# Mutations in a minibinder against a bacterial 3-keto-disaccharide hydrolase domain-containing protein

Target sequence: MKLVPLVLFACGAAAFSADPGFVTLFDGKTLNGWKLVGGHGPGYVVKDGILECPADGGGNLYTEKEYANFVFRYEYRLSPGGNNGVGIRAPLEGDAAYKGMEIQILDDTDARYKGKIRSEQHTGSIYDVFPARTGYQKPAGEWNEGEITAKGSHIQVKLNGVIITHADLNDVHEEKVLARHPGLRRSSGHIGFLGHGTLVEFRNIRVKPLP

Starting binder, 77 residues: DDDDEEEDRAFMEMFERLLQEAREEVGDDDDDGIVLAMAVRDRFYMLMNDPDFRRRHPDLSMDSMEKRLMEALRELQ

Computed backbone of the complex, before any changes:
């Protein structure tokens, strides 16, 4: 009686349904785990798994939890000329661009900005501190993939798979910049979206705390 | 009260200056106030952290003026 060997093809289905070590911050349905500061109108709204900062709403939508070192991943979609930003190491009160840091989100190729913004105001910049490389953002109406890594004094921004900002905050020496950016000395704080009166949409928001 | 009125007046004077300077910088073609608001915000933080200005205005609270600024910037948009 001959036994026929069963040949099993190992289907290595290592399905990455979620990023390893990442914690989902937006459940696609609620603002649980978030705090709205300076909200007006509808604030931020949730629509079909998308977090919207509406033009007639907004405010600063912060994580309730504070983070020190982390990798933060998000996707965003700009309306034409849209403006928002990611606050990091931010306190709940005041302007996160100065009291913490802001990683800029701006439809910076829109005609309204031509000749009117500085290099440190483009998407992915540490706002007013460190300029991003430009040319990697998708047009308004298309989804972009953002990633911010904060580890000690090192800040890295990746946009659509490309590193566009790589800064060591210890290299910032200009006294006037340091004086107006006390947030550069913070080691921890909230992560949030910073409403500036335009429609900007977010999805797939998650964080990996780092030691 | 008298402190709130004094702070409102001080803020209004500062804001008018910042707004005028911002308009001179970015021009009058302001579709929805976004560029103007960015310029005003940046000028506010440059001014409020200028040592000469702080010496001349030691009574102006950053937190108090910042609250007023955030409301005023919404109105520009």
């Amino acid at each position: 009686m001959k036994l026929v060997p069963l040949v099993l093809f190992a289907c290595g289905a290592a399905a990455f349904s979620a990023d390893p070590g990442f914690v989902t911050l937006f459940d696609g349905k609620t603002l649980n785990g978030w705090k709205l500061v300076g909200g007006h109108g509808p604030g931020y709204v949730v629509k079909d798994g998308i977090l919207e900062c509406p033009a007639d709403g907004g405010g600063n939508l912060y994580t309730e939890k504070e983070y020190a070192n982390f990798v933060f991943r998000y996707e965003y979609r700009l309306s034409p000329g849209g403006n928002n930003g990611v606050g990091i190491r931010a306190p709940l009160e005041g302007d996160a661009a100065y009291k913490g840091m802001e990683i800029q989100i701006l439809d910076d190729t829109d005609a309204r900005y031509k000749g009117k913004i500085r290099s440190e105001q483009h998407t992915g910049s540490i706002y007013d501190v460190f300029p991003a490389r430009t040319g990697y953002q998708k047009p308004a109406g298309e989804w972009n993939e953002g990633e911010i890594t904060a580890k000690g004094s090192h800040i890295q921004v990746k946009l659509n798979g490309v590193i566009i900002t790589h800064a060591d905050l210890n290299d910032v020496h200009e006294e006037k910049v340091l004086a107006r950016h006390p947030g550069l000395r913070r080691s921890s704080g909230h992560i949030g979206f910073l409403g500036h009166g335009t429609l900007v949409e977010f999805r797939n928001i998650r964080v990996k705390p780092l030691p | 009260d008298d402190d709130d009125e004094e702070e409102d007046r001080a803020f209004m004077e500062m804001f008018e200056r910042l707004l005028q300077e911002a308009r001179e910088e970015v021009g009058d073609d302001d579709d929805d106030g976004i560029v103007l608001a960015m310029a005003v915000r940046d000028r506010f933080y440059m001014l409020m952290n200028d040592p000469d200005f702080r010496r001349r205005h030691p009574d102006l609270s950053m937190d108090s003026m910042e609250k007023r600024l955030m409301e005023a910037l919404r109105e520009l948009q």

All structures and binding changes were computed predictions, not laboratory measurements.

1. Val35→Leu + Met46→Arg. In the binder's second helix, Val35 lay against target Tyr113 and Lys116, and Met46 against target Arg180. Modelled in complex with the target, this variant was seemingly a stronger binder, and it became the baseline. Leu35 kept the same partners. Arg46 added a salt bridge to target Asp128, despite sitting near the positive Arg118 and Arg180. Either the larger hydrophobic side chain or the new charge pair may have helped.

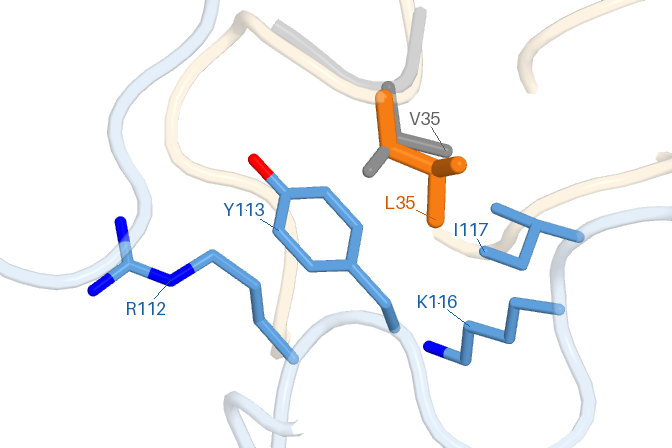
Val35→Leu beside target Arg112, Tyr113, Lys116 and Ile117, with the old side chain gray, the new one orange and target residues blue. The close-ups each come from a single predicted structure, whose polar contacts are dashed; the text counts only contacts that most of the models share.

2. Tyr45→Lys + Met70→Asp. Tyr45 rested on target Asp95 and Tyr98, and Met70, in the fourth helix, on Gly94 and Asp95. Predicted binding was far lower than for the baseline. Lys45 formed a salt bridge with Asp95, but Asp70 made no lasting contact, and binder Ile34 and Arg41 lost some packing. Placing a carboxylate near the acidic Asp95 may have been costly, although neither mutation was tested alone.

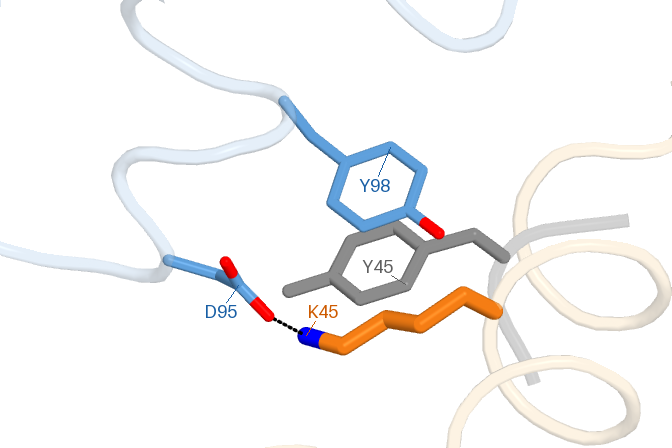
Tyr45→Lys with target Asp95 and Tyr98.

3. Asp42→Asn + Arg74→Tyr. Asp42 hydrogen-bonded to target Tyr98, Gln121 and Tyr127 and paired with Arg118, while Arg74 lay against target His40. Per the model, the mutations probably left recognition of the target intact. Asn42 retained only the hydrogen bond to Tyr127, and Tyr74 stayed on His40. The negative charge at position 42 thus appeared dispensable in this combination.

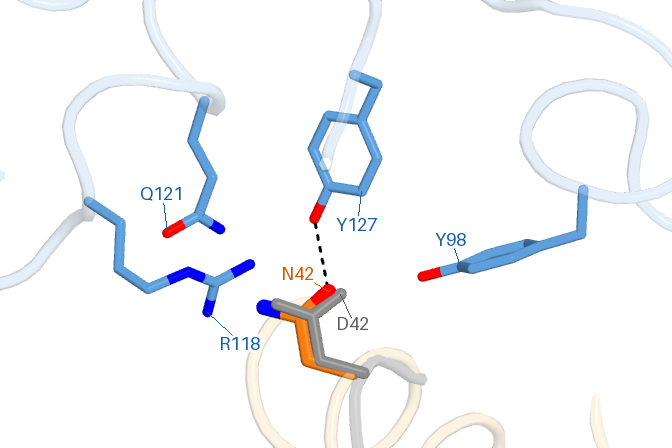
Asp42→Asn among target Tyr98, Arg118, Gln121 and Tyr127.

4. Arg41→Leu + Tyr45→Leu. Arg41, in the second helix, formed salt bridges with target Asp95 and Glu102 and leaned on Tyr98; Tyr45 covered Asp95 and Tyr98. The computed verdict on binding was strongly unfavorable. Leu45 preserved the tyrosine's contacts, but Leu41 lay against target His196 instead of the acidic pair. Leaving those carboxylates without a positive partner was a plausible cause.

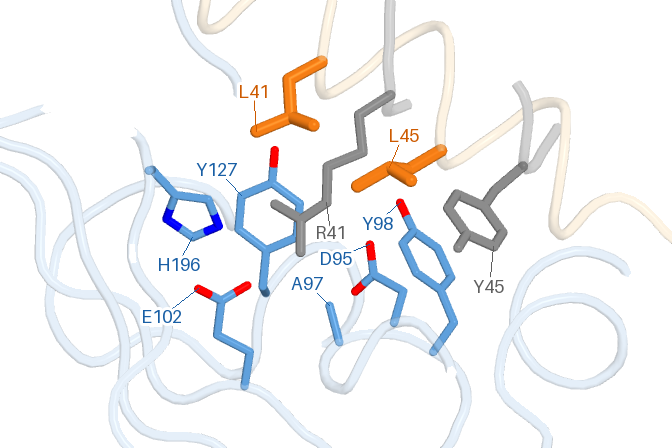
Arg41→Leu + Tyr45→Leu near target Asp95, Tyr98, Glu102 and His196.

5. Ile34→Gln + Arg46→Glu. Ile34 was seated against target Asn83, Tyr113 and Thr198; Arg46 paired with Asp128 and touched Arg180. With these mutations, the design was predicted to bind neither more tightly nor more weakly. Gln34 stayed on Tyr113 and Thr198 and hydrogen-bonded to Asn83 and the His196 backbone. Glu46 lost the salt bridge and only grazed Arg180. A gain at one position may have offset a loss at the other, or both may have mattered little.

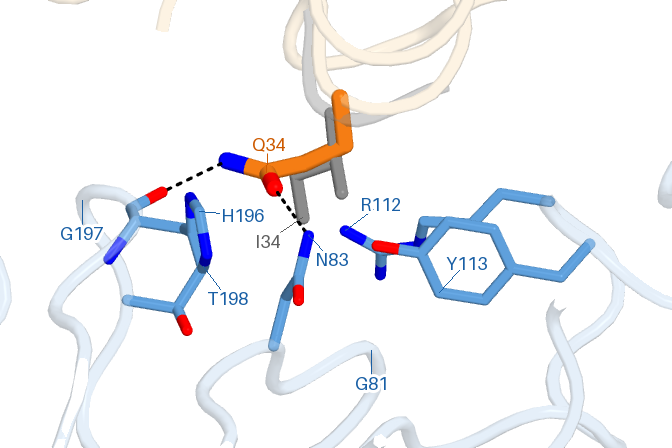
Ile34→Gln with target Asn83, Tyr113, His196 and Thr198.

6. Ala10→Leu + Asn49→Ala + Glu71→Val. Of these residues, only Asn49 had persistent contacts, with target Ala179 and Arg180. Against the baseline, modelled binding was equivalent. Ala49 reached the same partners, suggesting that the amide was unnecessary, and Leu10 and Val71 remained off the interface. Binder Asp63 lost its salt bridge to target Lys99 without evident penalty.

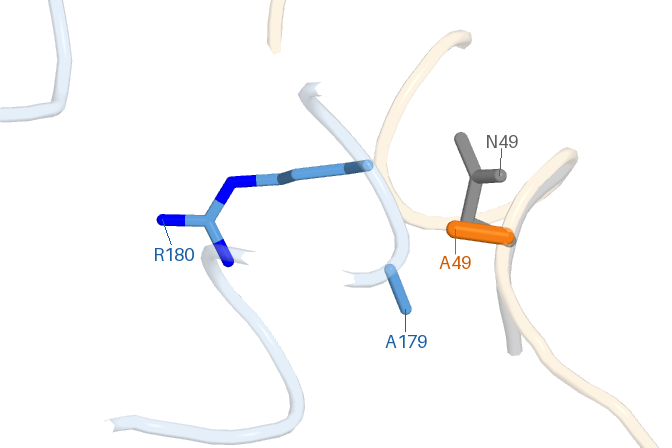
Asn49→Ala beside target Ala179 and Arg180.

7. Val26→Tyr + Arg74→Leu. Val26, in the first helix, made a backbone hydrogen bond with target Lys116, and Arg74 touched target His40. In the modelled complex, this variant seemed no different as a binder. Tyr26 lay along Lys116 and hydrogen-bonded to its backbone, while Leu74 kept the His40 contact. Neither site appeared to depend on the original side chain.

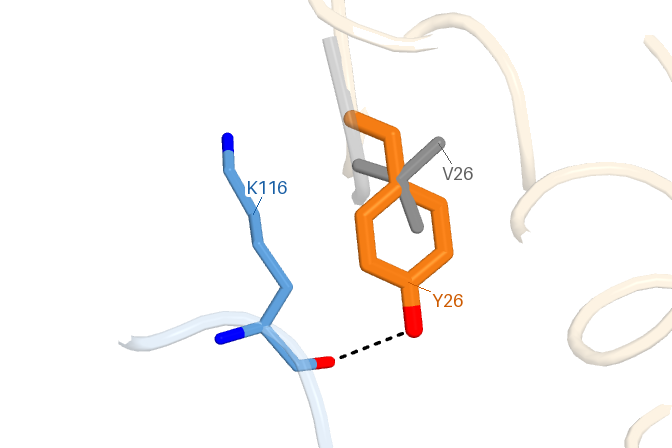
Val26→Tyr next to target Lys116.

8. Arg41→Leu + Met62→Glu. Arg41 engaged target Asp95, Glu102 and Tyr98, whereas Met62, in the fourth helix, only brushed Lys99. Binding was computed to be much lower. Glu62 gained a salt bridge to Lys99, but Leu41 scarcely reached Asp95 and Tyr98. The recurrence of a large loss with Leu41, this time with Tyr45 intact, implicated removal of the arginine.

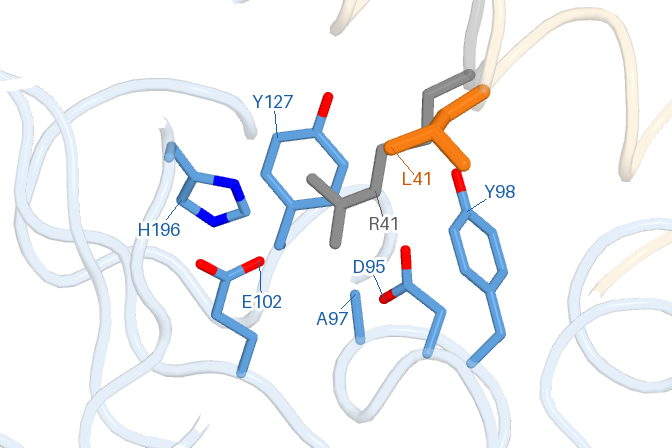
Arg41→Leu near target Asp95, Tyr98, Glu102 and Tyr127.

9. Asp42→Phe + Tyr45→Leu + Glu66→Tyr. Asp42 sat in a polar network with target Tyr98, Arg118, Gln121 and Tyr127, and Tyr45 on Asp95 and Tyr98. Glu66 touched Gly94, hydrogen-bonded to the Asp95 backbone and paired with Lys99. The model indicated that recognition was probably severely impaired. Phe42 lay against Arg118, Tyr127 and Asp128 without hydrogen bonds, Leu45 kept its partners, and Tyr66 touched only Gly94 and Asp95. Since Asn42 had been tolerated, a bulky nonpolar ring at this polar site was a reasonable suspect, though not an isolated one.

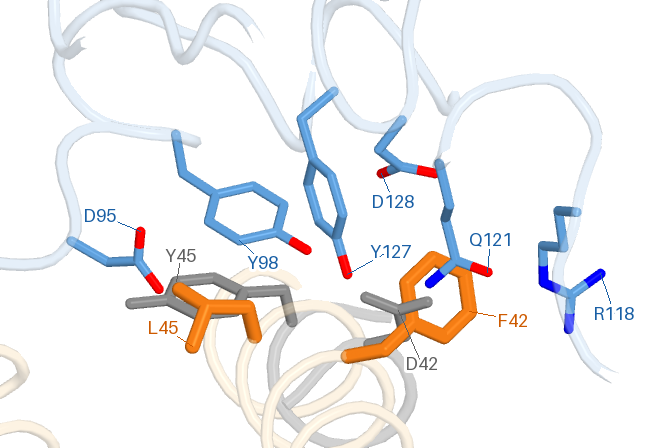
Asp42→Phe + Tyr45→Leu with target Asp95, Tyr98, Arg118, Gln121, Tyr127 and Asp128.

10. Ile34→Gln + Arg46→Glu + Met70→Leu. Ile34 contacted target Asn83, Tyr113 and Thr198; Arg46 contacted Asp128 and Arg180; and Met70 contacted Gly94 and Asp95. The predicted effect on binding was neutral. Gln34 and Glu46 behaved as in variant 5, and Leu70 touched Gly94 alone. Comparison with that variant suggested that leucine was an adequate hydrophobic substitute for methionine.

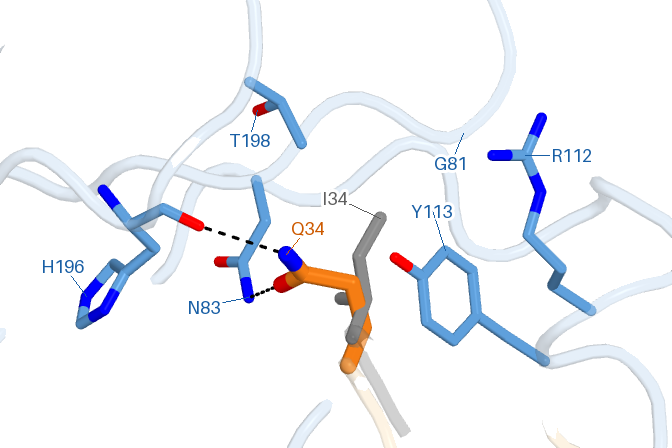
Ile34→Gln facing target Asn83, Tyr113, His196 and Thr198.

11. Arg41→Gln + Arg74→Gln. Arg41 bridged target Asp95 and Glu102 beside Tyr98, and Arg74 rested on target His40. Once both were replaced, the design became a weaker binder in the prediction. Gln41 hydrogen-bonded to Asp95 and kept the Tyr98 contact, and Gln74 remained on His40. Position 74 had accepted other residues, so the likelier explanation was that a neutral amide at 41 only partly replaced the salt bridges.

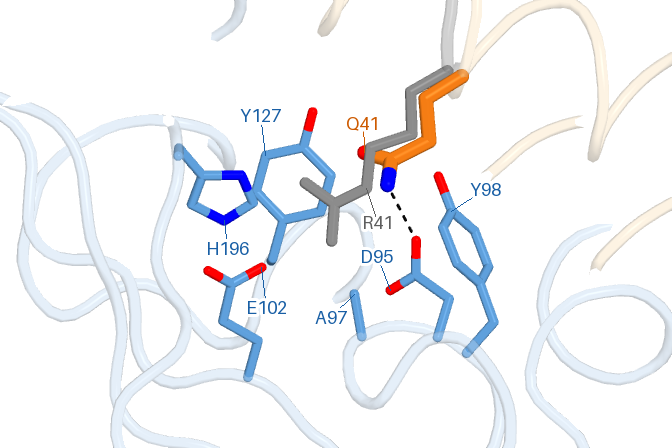
Arg41→Gln with target Asp95, Tyr98 and Glu102.

12. Glu66→Ser + Arg74→Tyr. In the fourth helix, Glu66 engaged target Gly94, Asp95 and Lys99, and Arg74 touched target His40. Predicted binding was on a par with the baseline. Ser66 made no stable contact. Tyr74 lay against target His40, His196 and Gly197 and hydrogen-bonded to the backbones of target Gly59 and Gly195. Either Glu66 contributed little or the tyrosine compensated for it.

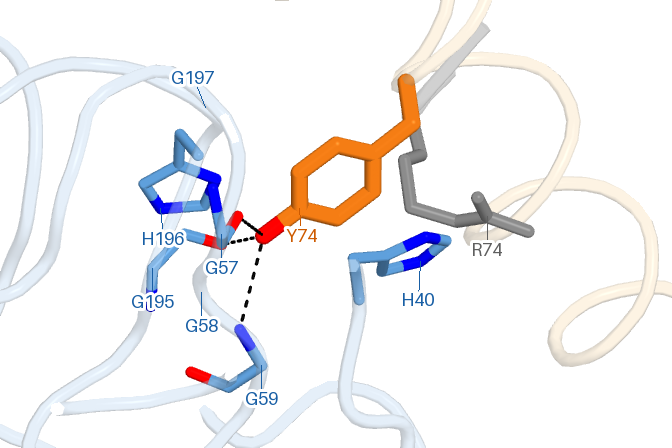
Arg74→Tyr among target His40, Gly59, Gly195, His196 and Gly197.

13. Arg41→Thr + Arg46→Asn + Glu66→Asn. The original residues formed salt bridges with the target: Arg41 with Asp95 and Glu102, Arg46 with Asp128, and Glu66 with Lys99. When modelled, this variant was seemingly a far weaker binder. It could not be placed reliably on the target, so its contacts were unknown. Earlier variants had tolerated changes at 46 and 66, which made the loss of Arg41 the leading explanation.

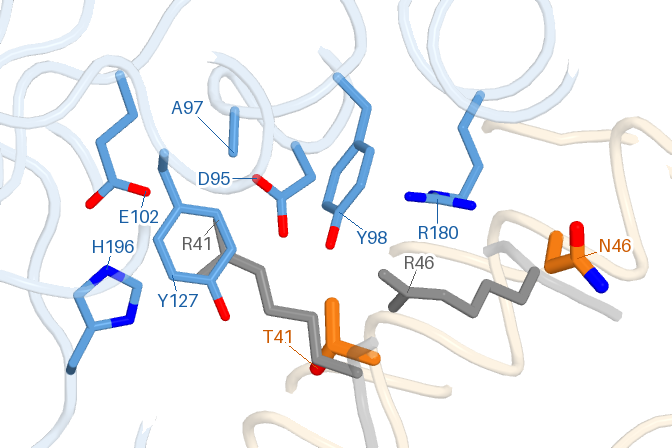
Arg41→Thr + Arg46→Asn with target Asp95, Tyr98, Glu102 and Arg180.

14. Asp30→Gly + Asn49→Leu. Asp30, in a loop, had no regular target partner, and Asn49 lay against target Ala179 and Arg180. Computed binding held steady. Gly30 stayed off the interface, and Leu49 touched Arg180 but no longer Ala179. Position 49 appeared to accept side chains of varied size and polarity.

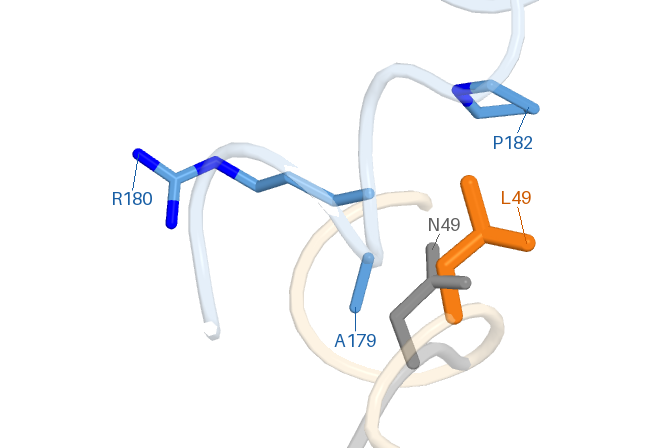
Asn49→Leu beside target Ala179, Arg180 and Pro182.

15. Arg41→Ile + Asp42→Asn + Met70→His. Arg41 paired with target Asp95 and Glu102, Asp42 bonded to Tyr98, Arg118, Gln121 and Tyr127, and Met70 covered Gly94 and Asp95. According to the model, recognition was probably greatly impaired. No dependable binding arrangement emerged. Asn42 had been tolerated before, so the uncharged Ile41 was the main suspect, although His70 may have contributed.

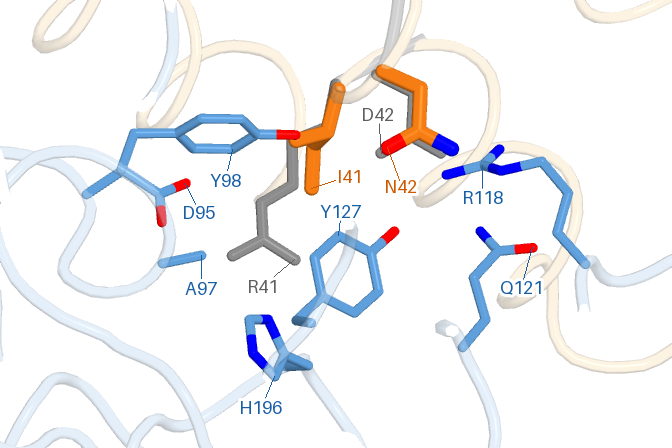
Arg41→Ile + Asp42→Asn laid onto the earlier design's pose, with target Asp95, Tyr98, Arg118, Gln121 and Tyr127.

16. Ile34→Gln + Asn49→Ala + Met70→Leu. Ile34 touched target Asn83, Tyr113 and Thr198; Asn49 touched Ala179 and Arg180; and Met70 touched Gly94 and Asp95. The predicted verdict on binding was favorable, and this variant became the baseline. Gln34 again added hydrogen bonds to Asn83 and the His196 backbone, Ala49 kept its partners, and Leu70 lay on Gly94. Binder Arg41 gained a hydrogen bond to target Tyr127, while Met38 and Asp42 lost contact with Gln121. Each mutation had appeared in a neutral variant, so none could be credited alone. Gln34's hydrogen bonds may have paid off here because Arg46 was retained.

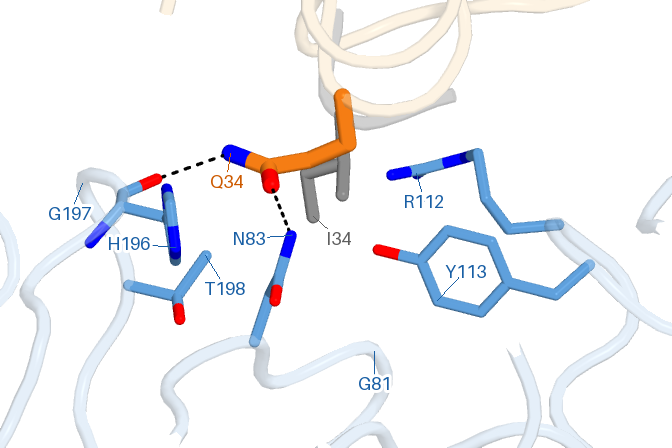
Ile34→Gln surrounded by target Asn83, Tyr113, His196 and Thr198.

17. Glu16→Gly + Glu71→Val. Neither glutamate, in the first and fourth helices respectively, had a consistent target contact. After mutation, the design was expected to be neither a tighter nor a weaker binder. The replacements also stayed clear of the target, which probably explained the result, even though glycine tends to destabilize helices.

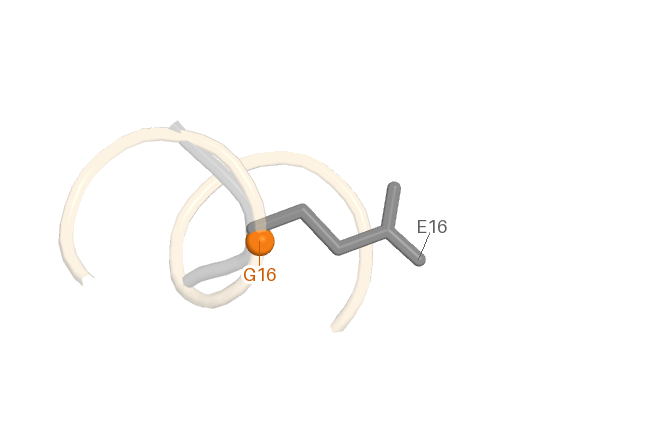
Glu16→Gly, with no target residue close enough to be drawn.

18. Glu7→Gln + Tyr45→Asn + Ser61→Asp. Tyr45 rested on target Asp95 and Tyr98, while Glu7 and Ser61 lay outside the interface. Relative to the baseline, predicted binding was equivalent. Asn45 kept only the Tyr98 contact, and Gln7 and Asp61 gained no partners. An aromatic ring at 45 therefore seemed unnecessary, suggesting that its removal alone did not explain the losses in variants 2, 4 and 9.

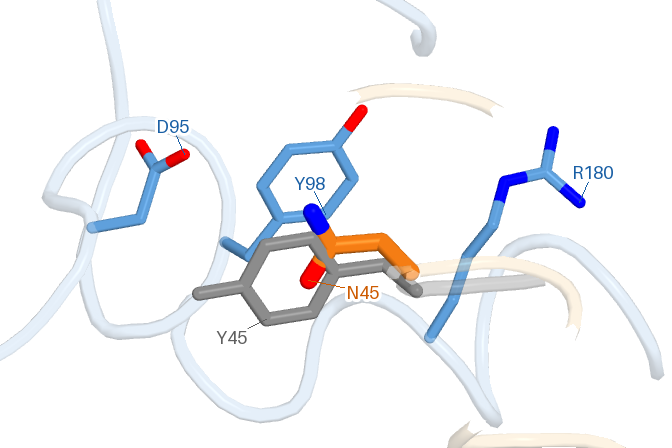
Tyr45→Asn near target Asp95, Tyr98 and Arg180.

The best design overall was variant 16, which carried Ile34→Gln + Val35→Leu + Met46→Arg + Asn49→Ala + Met70→Leu. It had a confidently modelled interface and was predicted to bind better than the starting design.

Final binder: DDDDEEEDRAFMEMFERLLQEAREEVGDDDDDGQLLAMAVRDRFYRLMADPDFRRRHPDLSMDSMEKRLLEALRELQ

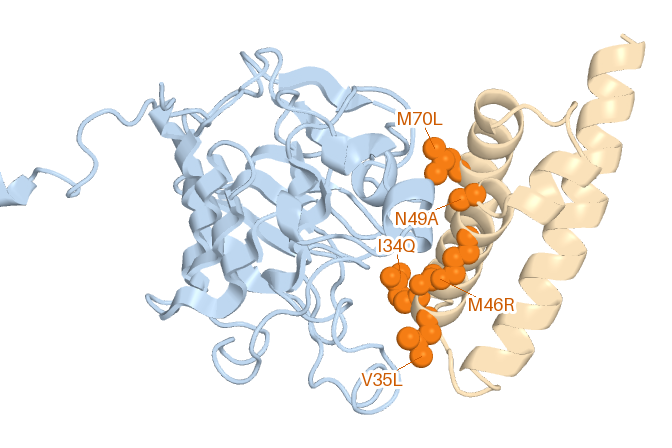
The whole final complex, with the target pale blue, the binder pale orange and side chains differing from the start as orange spheres.

The predictions most clearly favored arginine at binder position 41, pairing with target Asp95 and Glu102 beside Tyr98 and Tyr127. Every variant that replaced it lost predicted binding, the glutamine variant least. At position 42, they favored a small polar residue, aspartate or asparagine, able to hydrogen-bond to target Tyr127.

Around this core, the preferred combination had Gln34 bonding to target Asn83 and the His196 backbone, Leu35 against Tyr113 and Lys116, Arg46 toward Asp128, Ala49 against Ala179 and Arg180, and Leu70 on Gly94. These residues were supported as a set rather than individually. Binder positions 26, 49, 66 and 74 tolerated substitution, and position 45 accepted asparagine.

The main change to avoid was an uncharged residue at 41, for which a new salt bridge to target Lys99 did not compensate. Less certainly, because they were tested only alongside other mutations, the predictions also disfavored a bulky nonpolar residue at 42 and an acidic one at 70, near target Asp95.